# A nanobody against a Crp/Fnr family regulator

The target is a Crp/Fnr family transcriptional regulator from Micromonospora, possibly just one domain of the protein. The site combines exposed helices with a neighbouring strand and carries many charged side chains. The binder is a nanobody, which engages it mainly through three loops, CDR1, CDR2 and CDR3.

Target sequence: MPGAALIELSRNDHIYRAGSPDAHVYVVERGQVKTQMVAASGKRCLLSVHVAGDLFGETALLGLERLESAIALTRTVLRRIPAARAAAVLAAEGSAGALARHLSIRLQHQQKVVADMVTMPSELRLAVCLQDLAERFGRRGPCGTRVDIALTQEDLSEMVGTTRTRVGQFLKRFRELEMVDFTPRSHLTVHEERLSEWISAAAH

Starting nanobody: EVQLVESGGGLVQAGGSLGLSCSASGLNLDLNPNGWYRQAPGKQREFVARINITGYLNYADTVKGRFTISRDNAKNTVYLQMNSLKPEDTAVYYCSSRDFMGNEYWGQGTLVTVSS

Predicted starting complex, target first:
Amino acid sequence: MPGAALIELSRNDHIYRAGSPDAHVYVVERGQVKTQMVAASGKRCLLSVHVAGDLFGETALLGLERLESAIALTRTVLRRIPAARAAAVLAAEGSAGALARHLSIRLQHQQKVVADMVTMPSELRLAVCLQDLAERFGRRGPCGTRVDIALTQEDLSEMVGTTRTRVGQFLKRFRELEMVDFTPRSHLTVHEERLSEWISAAAH
Amino acid sequence: EVQLVESGGGLVQAGGSLGLSCSASGLNLDLNPNGWYRQAPGKQREFVARINITGYLNYADTVKGRFTISRDNAKNTVYLQMNSLKPEDTAVYYCSSRDFMGNEYWGQGTLVTVSS
């Protein structure tokens, strides 16, 4: 696509910051991105994770100020597209329905997260979060499903709505129950069937 | 409302091949993880294959190298090509997916019988 630029970011680099004008939309070519908001209290909320093929930053199509920051979780390559150009392509190709579908799916996901925050205790929310990550992003192997998303325990706490200390305690308990496995040197591994059974039992 | 409909099951000799399909309505398979499970008589249902939302293909160790999962997004259909079939592959095969609300959807199942 002419006019689109590839940009490369290191782990923890900002693609854009909340409150700053940014007139681009982004497609992830390689790597992983998180989006987050910071409340007036200073508390952080992790909103989304974006992987290769995902579009984000689309509020620039409406000229809206960014409410969230976008941050690289890994070394990341993005296709950066000026918002005016993206808008022109959408108009020319009649792709407004595809965009509306994309936004509706994201809205449904966020509505589920809100519902879980008001109906579930935080330990159950972490378990459901890990199940979702394993199903969406995991790579199944003989020792379980490896989750390759580079989220820290702090990131998980901001996604689930609890403290990093409690996430650590919950993960230790889940490991003792053989639902997850991890070491300081390895990725999180999820035992999907055991985790699913625990979630089912805990929801009753 | 979500429906998953499997087809393609039947009787096949050991060493043979069989293709299964699963057509979905009410759920976009491109946007949700989907795959295949199987249940042999007297056994618990077990994972066979899945396509995650990034397109990565996951297989159970017992079928890796013999089975291939694929998806046709235009037809909203997921396929399971089964080659080098063994009597141990005899089972009812189920198509499955999970939506954003955490609801699990299962097809009715299709029986695959592998005779020795």

Residues are numbered sequentially along each chain, not by an antibody scheme. All structures and binding changes here are computed, and none comes from a lab measurement. Each design adds substitutions to the current lead, initially the starting nanobody, and is compared with it.

## Along the target's Glu135–Arg140 stretch

Binder Leu31 rests on target Ile105, binder Tyr56 hydrogen-bonds to target Arg139, and binder Gly102 grazes target Lys112. Does L31F/Y56F/G102W tend to improve or spoil predicted binding?

Result: It tends to spoil it. The model cannot place this variant reliably. Losing the tyrosine hydroxyl or adding tryptophan's bulk could be responsible.

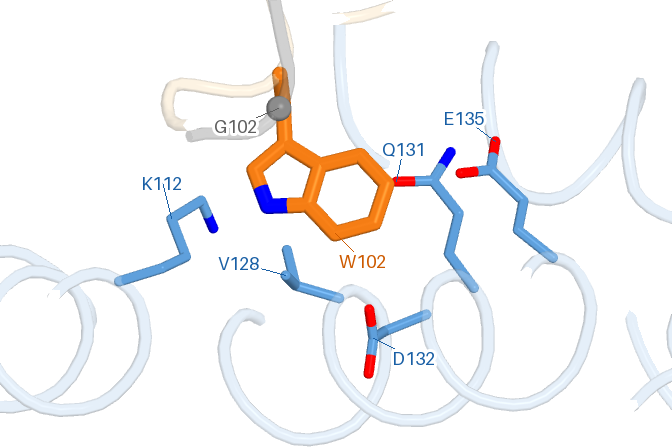
G102W near target Lys112, Gln131 and Glu135, with the old side chain gray, the new one orange and target residues blue. Only one of the repeated predictions is pictured each time, with dashes for its possible hydrogen bonds; some don't hold up in repeat predictions, and the text doesn't count them.

Binder Asn28 brushes target Arg101, binder Pro33 lies against target Glu135, and binder Asn52 hydrogen-bonds to the backbone of target Arg136. Is N28H/P33L/N52Q predicted to impair binding?

Result: Yes, and the binding mode becomes uncertain. Backbone hydrogen bonds demand precise reach, so glutamine may be too long at position 52.

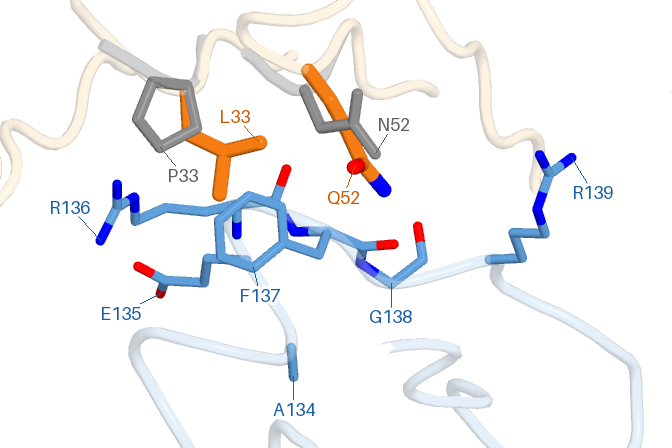
N52Q and P33L overlaid on the lead's pose, beside target Glu135, Arg136 and Phe137.

In CDR2, Ile53 sits against target Arg136, Tyr56 bonds to target Arg139, and Asn58 bonds to the backbone of target Gly138 and Arg140. True or false: I53R/Y56H/N58D would favor binding in the model.

Result: True, and this becomes the current lead. Binder Arg53 lies on target Arg136 despite their like charges. Binder His56 keeps contact with target Arg139, and binder Asp58 keeps the backbone bond to target Arg140, while binder Asn52 loses its hold on target Arg136. An acid beside this arginine-rich strand plausibly helps, though its effect is not isolated.

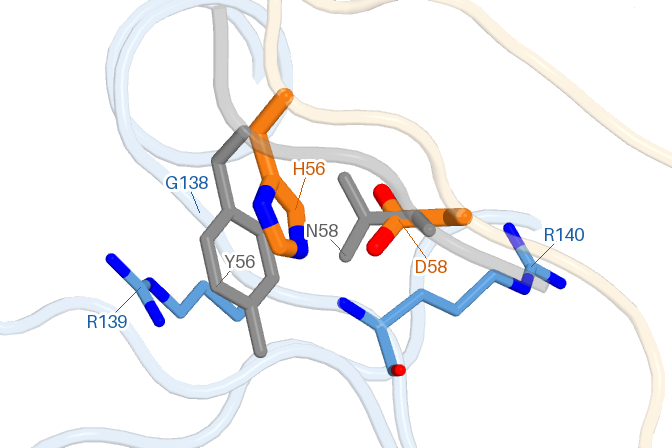
N58D and Y56H against target Gly138, Arg139 and Arg140.

## CDR3 and the charged contacts

Binder Arg53 now leans on target Arg136, and binder Phe100 on target Gln108. What happens to predicted binding in the R53H/F100L variant?

Result: It likely goes down. No dependable arrangement emerges. Both replacements are smaller and may cover less of the target.

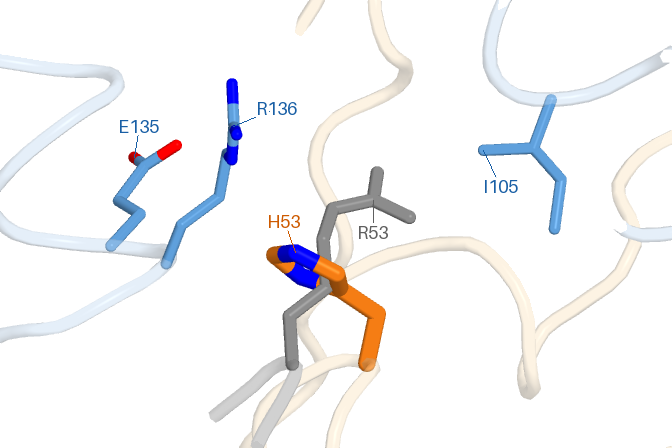
R53H overlaid on the lead's pose, near target Ile105, Glu135 and Arg136.

Binder Asp58 bonds to the backbone of target Arg140, binder Arg98 forms a salt bridge with target Glu135, and binder Gly102 skims target Lys112. Does D58Q/R98Y/G102Q make the nanobody bind better in the model?

Result: No, it is predicted to bind far worse, with no clear docking position. Two charges suited to their surroundings disappear together, and tyrosine cannot replace the salt bridge.

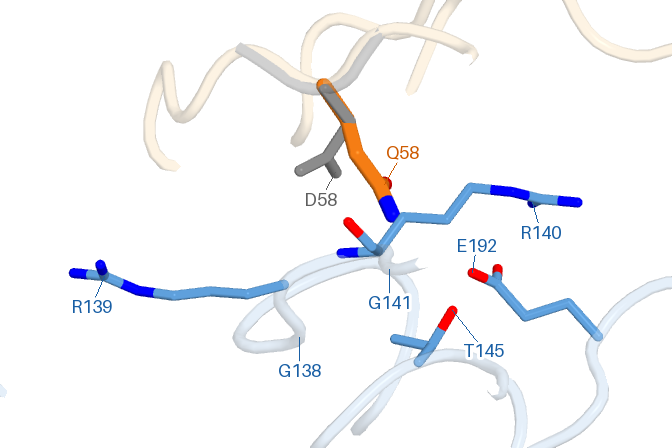
D58Q overlaid on the lead's pose, near target Arg139, Arg140 and Glu192.

Binder Arg50 pairs with target Glu192 while sitting near target Arg140. Binder Arg53 contacts target Arg136, and binder Arg98 pairs with target Glu135. Is R50W/R53E/R98L expected to improve or spoil binding?

Result: It is expected to spoil it badly, and the model finds no convincing fit. Glutamate might seem a natural partner for target Arg136, but any benefit is probably swamped by losing the salt bridges.

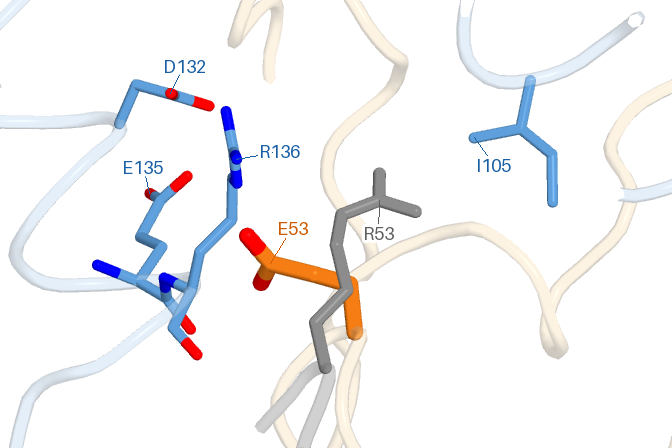
R53E overlaid on the lead's pose, near target Asp132, Glu135 and Arg136.

Binder Thr54 only grazes target Val51, Arg136 and Phe137. Binder Arg98 holds target Glu135, and binder Phe100 rests on target Gln108. Does T54L/R98K/F100H impair predicted binding?

Result: No, it improves it and takes the lead. The nanobody shifts. Its Leu54 nestles against target Val51, Phe137 and Asp148, Lys98 preserves the salt bridge, and His100 touches target Ile105 and hydrogen-bonds to target Gln108. Binder Asn52 now bonds to the backbone of target Glu135 and Arg136, although binder Asp30 loses a salt bridge to target Arg101. Fuller hydrophobic packing and new hydrogen bonds may share the credit.

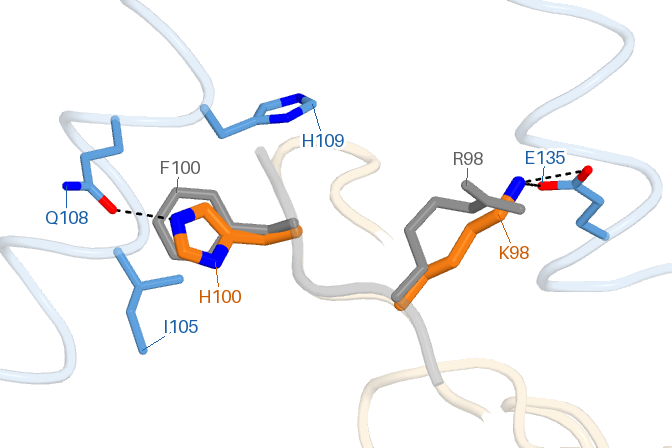
F100H and R98K near target Ile105, Gln108 and Glu135, with the old binder overlaid on the new pose.

## The CDR1 edge

Binder Gly26 brushes target Arg101, binder Leu31 now just reaches target Asp54 and Arg136, and binder Leu57 has no lasting contact. True or false: G26P/L31Y/L57T is predicted to favor binding.

Result: True, and all three carry forward. Binder Tyr31 hydrogen-bonds to target His102 and lies on target Ile105, though binder His100 loses its bond to target Gln108. Tyrosine's ring and hydroxyl seem suited to this mixed surface. Binder Pro26 and Thr57 add no contacts but could influence loop shape.

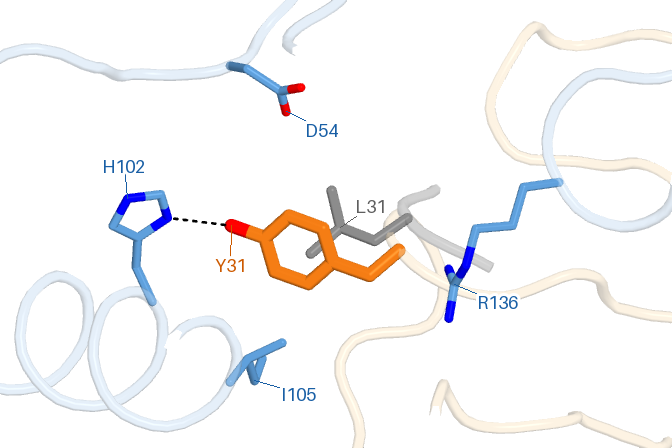
L31Y among target Asp54, His102, Ile105 and Arg136.

Binder Met101 lies against target Lys112, while binder Leu27 and Glu104 make no persistent contact. How does modelled binding respond to L27D/M101S/E104T?

Result: It likely drops sharply. Binder Ser101 touches target Gln108 instead, Asp27 grazes target Ala98, and Pro33 and Arg53 stop packing on target Arg136. That loosening may matter, but the contacts do not reveal which substitution causes it.

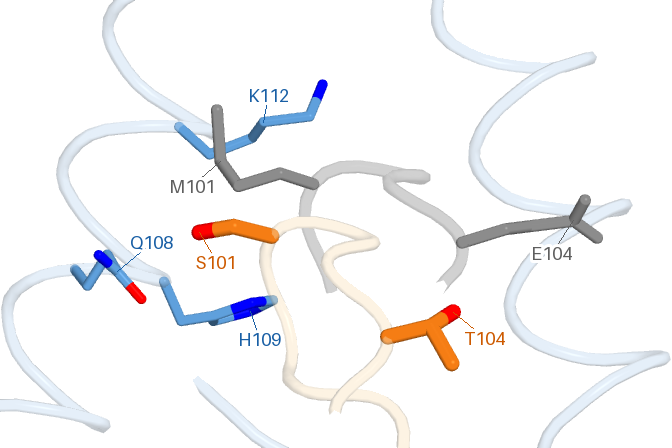
M101S and E104T with target Gln108, His109 and Lys112.

## Around the target's Arg136 and Phe137

Binder Pro26 skims target Arg101, binder Leu54 covers target Val51, Phe137 and Asp148, and binder Asp58 rests on target Arg140. Does P26I/L54A/D58S give better predicted binding?

Result: No, it is worse. Binder Ala54 keeps target Phe137 and gains a backbone bond to target Arg136, but no longer packs on target Val51 or Asp148. Binder Ser58 still touches target Arg140, without a complementary charge, and binder Ile26 makes no regular contact. Alanine probably underfills its patch.

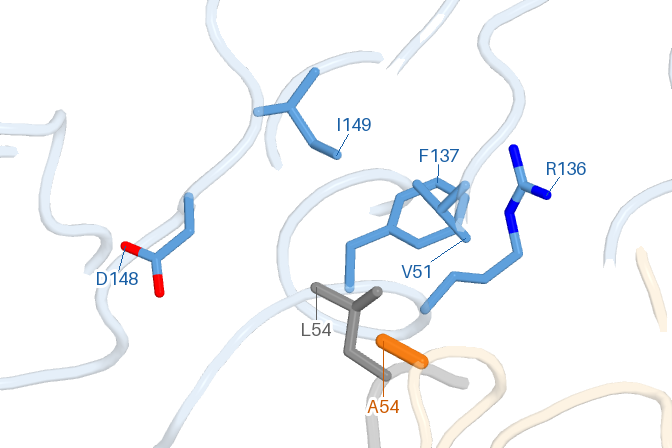
L54A beside target Val51, Arg136, Phe137 and Asp148.

Binder Pro33 sits against target Glu135 and Arg136, binder Leu54 occupies the patch at target Phe137, and binder Lys98 pairs with target Glu135. Would P33Q/L54N/K98L tend to improve or spoil binding in the model?

Result: It tends to spoil it severely, leaving the placement unresolved. A polar residue on a largely hydrophobic patch and an unpartnered target Glu135 are both plausible causes.

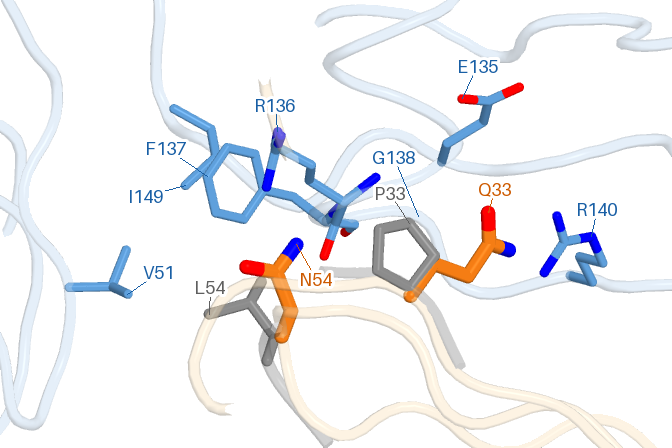
L54N and P33Q overlaid on the lead's pose, near target Val51, Glu135, Arg136 and Phe137.

Binder Leu27 has no regular partner, while binder Pro33 touches target Glu135 and Arg136. Does L27D/P33V impair computed binding?

Result: No, it stays about the same, and the lead is unchanged. Binder Val33 keeps proline's contacts, probably because it is similarly compact, and Asp27 finds no partner. Binder Asn28 and Asp30 engage target Arg101, while binder Arg53 loses a bond to the backbone of target Ala52.

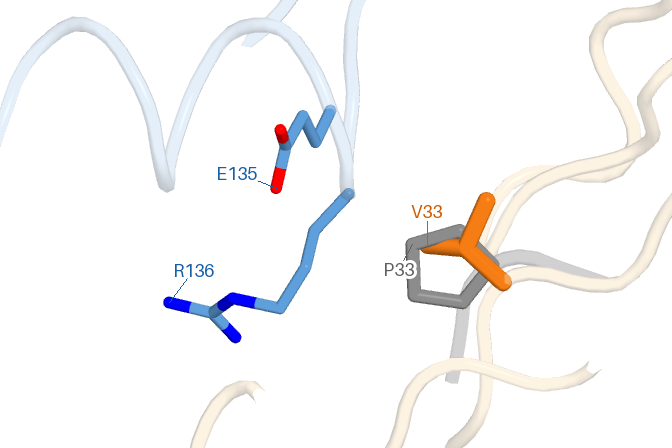
P33V against target Glu135 and Arg136.

Binder Asn52 bonds to the backbone of target Glu135, Arg136 and Gly138. Binder Leu54 sits on target Val51 and Phe137, and binder Met101 on target Lys112. True or false: N52H/L54I/M101N would favor predicted binding.

Result: False; it would strongly disfavor it, and the model settles on no trustworthy complex. Like glutamine, histidine may be unable to reproduce asparagine's backbone bonds, though neither is tested alone.

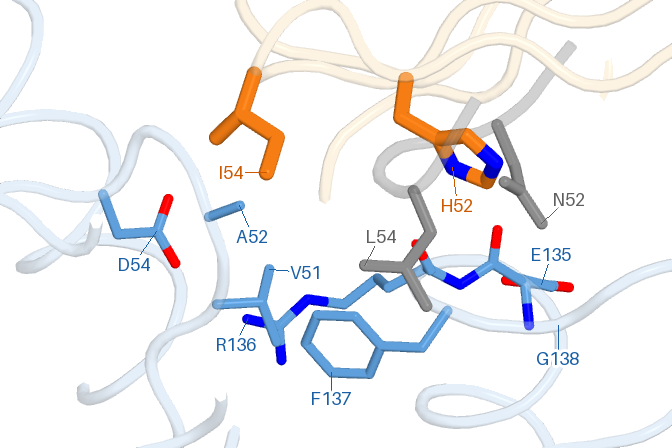
N52H and L54I near target Val51, Glu135, Arg136, Phe137 and Gly138.

Binder Arg50 lies against target Arg140. Binder Arg53 now pairs with target Asp54, bonds to the backbone of target Ala52 and Arg136, and rests on target Val51 and Phe137. Binder His56 hydrogen-bonds to target Arg139 and Asp148. What happens to predicted binding with R50S/R53T/H56A?

Result: It likely falls steeply, with no reliable docking. The shorter side chains presumably cannot reach these partners, stripping away much of CDR2's grip.

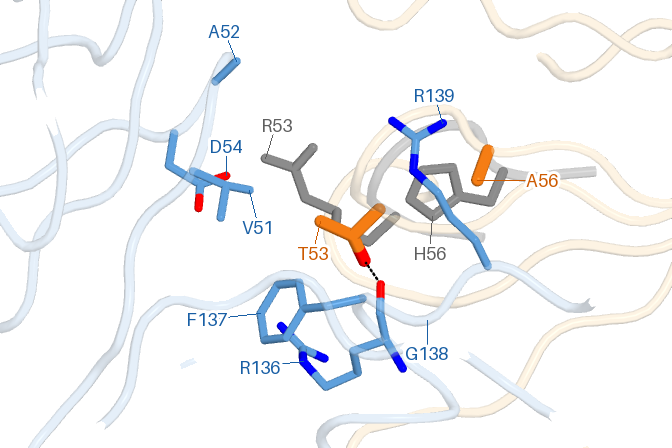
R53T and H56A near target Ala52, Asp54, Arg136 and Arg139.

## CDR3 and the helix at the target's Gln108

Neither binder Asn32 nor binder Asp99 consistently touches the target. Does N32Q/D99N make the modelled binding better?

Result: No, it is predicted to be worse. The replacements make no steady contact either, yet binder Tyr31 loses its bond to target His102, and binder Pro33 leaves target Glu135 and Arg136. The original residues may support the loops' shapes.

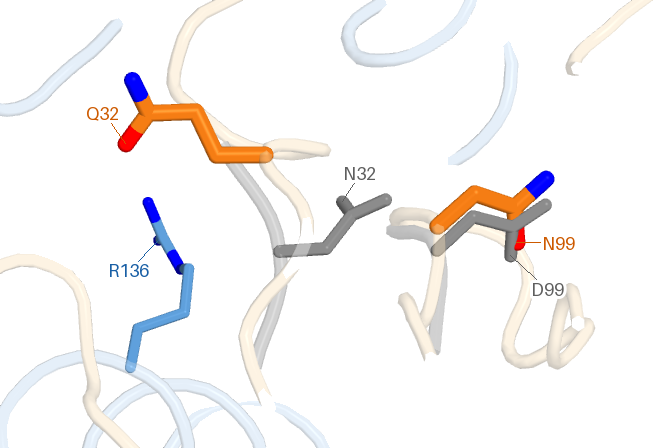
D99N and N32Q, with target Arg136.

Binder Pro33 contacts target Glu135 and Arg136, and binder Met101 contacts target Lys112. Is P33V/M101S expected to improve or spoil binding?

Result: It is expected to improve it, making this the current lead. Binder Val33 stays on target Arg136. Binder Ser101 hydrogen-bonds to target Gln108 and the backbone of target Ile105 and His109. Binder His100 also bonds to target His109, and binder Asp99 meets target Ile105 as binder Tyr31 leaves it.

A small hydroxyl side chain may let CDR3 approach the helix closely. However, M101S also appears in the much poorer L27D/M101S/E104T, so any benefit seems to depend on the accompanying substitutions.

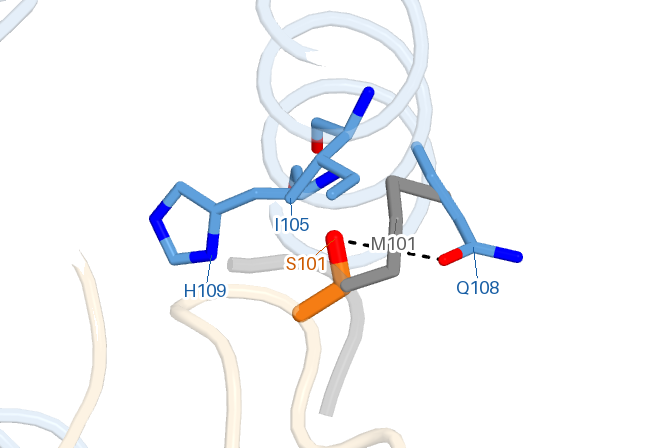
M101S near target Ile105, Gln108 and His109, with the old binder overlaid on the new pose.

Binder Arg53 links target Ala52, Asp54 and Arg136, binder Leu54 covers target Val51 and Phe137, and binder Asp99 touches target Ile105. Is R53A/L54W/D99Q predicted to impair binding?

Result: Yes, severely. The nanobody docks differently, with Ala53 at target Arg101 and Ile105, Trp54 on target Ile105, Arg106, His109 and Arg136, and Gln99 without a stable partner. Losing the arginine's network and overfilling leucine's patch could each displace CDR2.

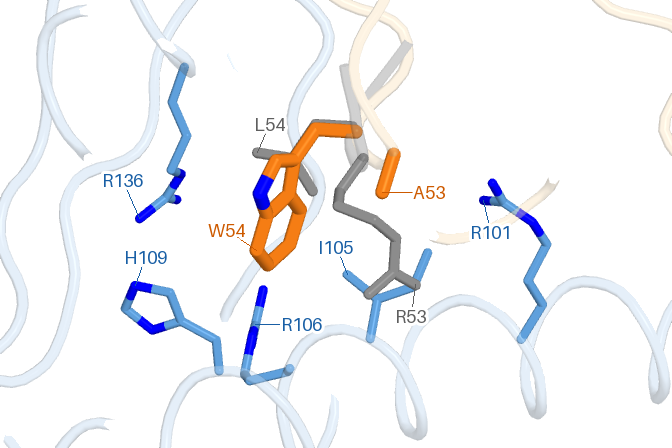
R53A and L54W near target Arg101, Ile105, His109 and Arg136, with the old binder overlaid on the new pose.

## What this target wants

The best design is the P33V/M101S lead. It is predicted to bind far better than the starting nanobody, with a confidently modelled interface, and carries G26P/L31Y/P33V/I53R/T54L/Y56H/L57T/N58D/R98K/F100H/M101S.

Final nanobody: EVQLVESGGGLVQAGGSLGLSCSASPLNLDYNVNGWYRQAPGKQREFVARINRLGHTDYADTVKGRFTISRDNAKNTVYLQMNSLKPEDTAVYYCSSKDHSGNEYWGQGTLVTVSS

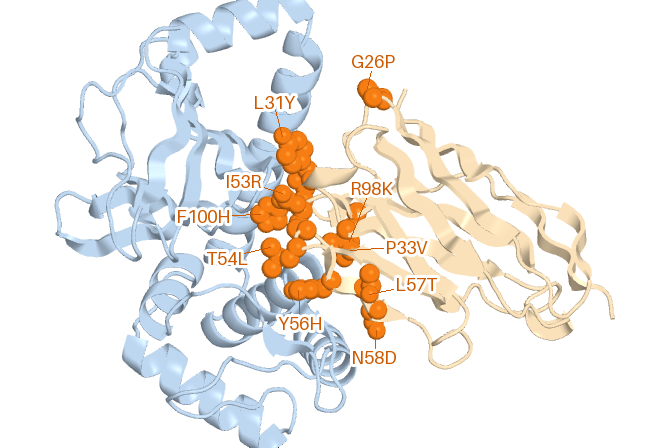
The final complex, with the target pale blue, the binder pale orange and side chains that differ from the start as orange spheres.

Because substitutions come in groups, preferences at single positions are inferences. In CDR2, the predictions favor Asn52 for bonding to the target's Glu135–Gly138 backbone, a long, positive Arg53 to reach target Asp54, and a medium-sized hydrophobic Leu54 on target Val51 and Phe137. Around them, binder His56 bonds to target Asp148, while binder Arg50 and Asp58 pair with target Glu192 and Arg140, respectively.

In CDR3, they favor a positive charge at position 98 for target Glu135, with the hydrogen-bonding His100 and small Ser101 against target Gln108 and His109. In CDR1, a compact proline or valine at position 33 suits target Arg136, and Tyr31 meets target His102.

The predictions argue against lengthening binder Asn52, shortening Arg53, removing the charge at position 98, or making position 54 tiny, polar or very bulky. Even conservative changes to binder residues with little target contact can weaken predicted binding.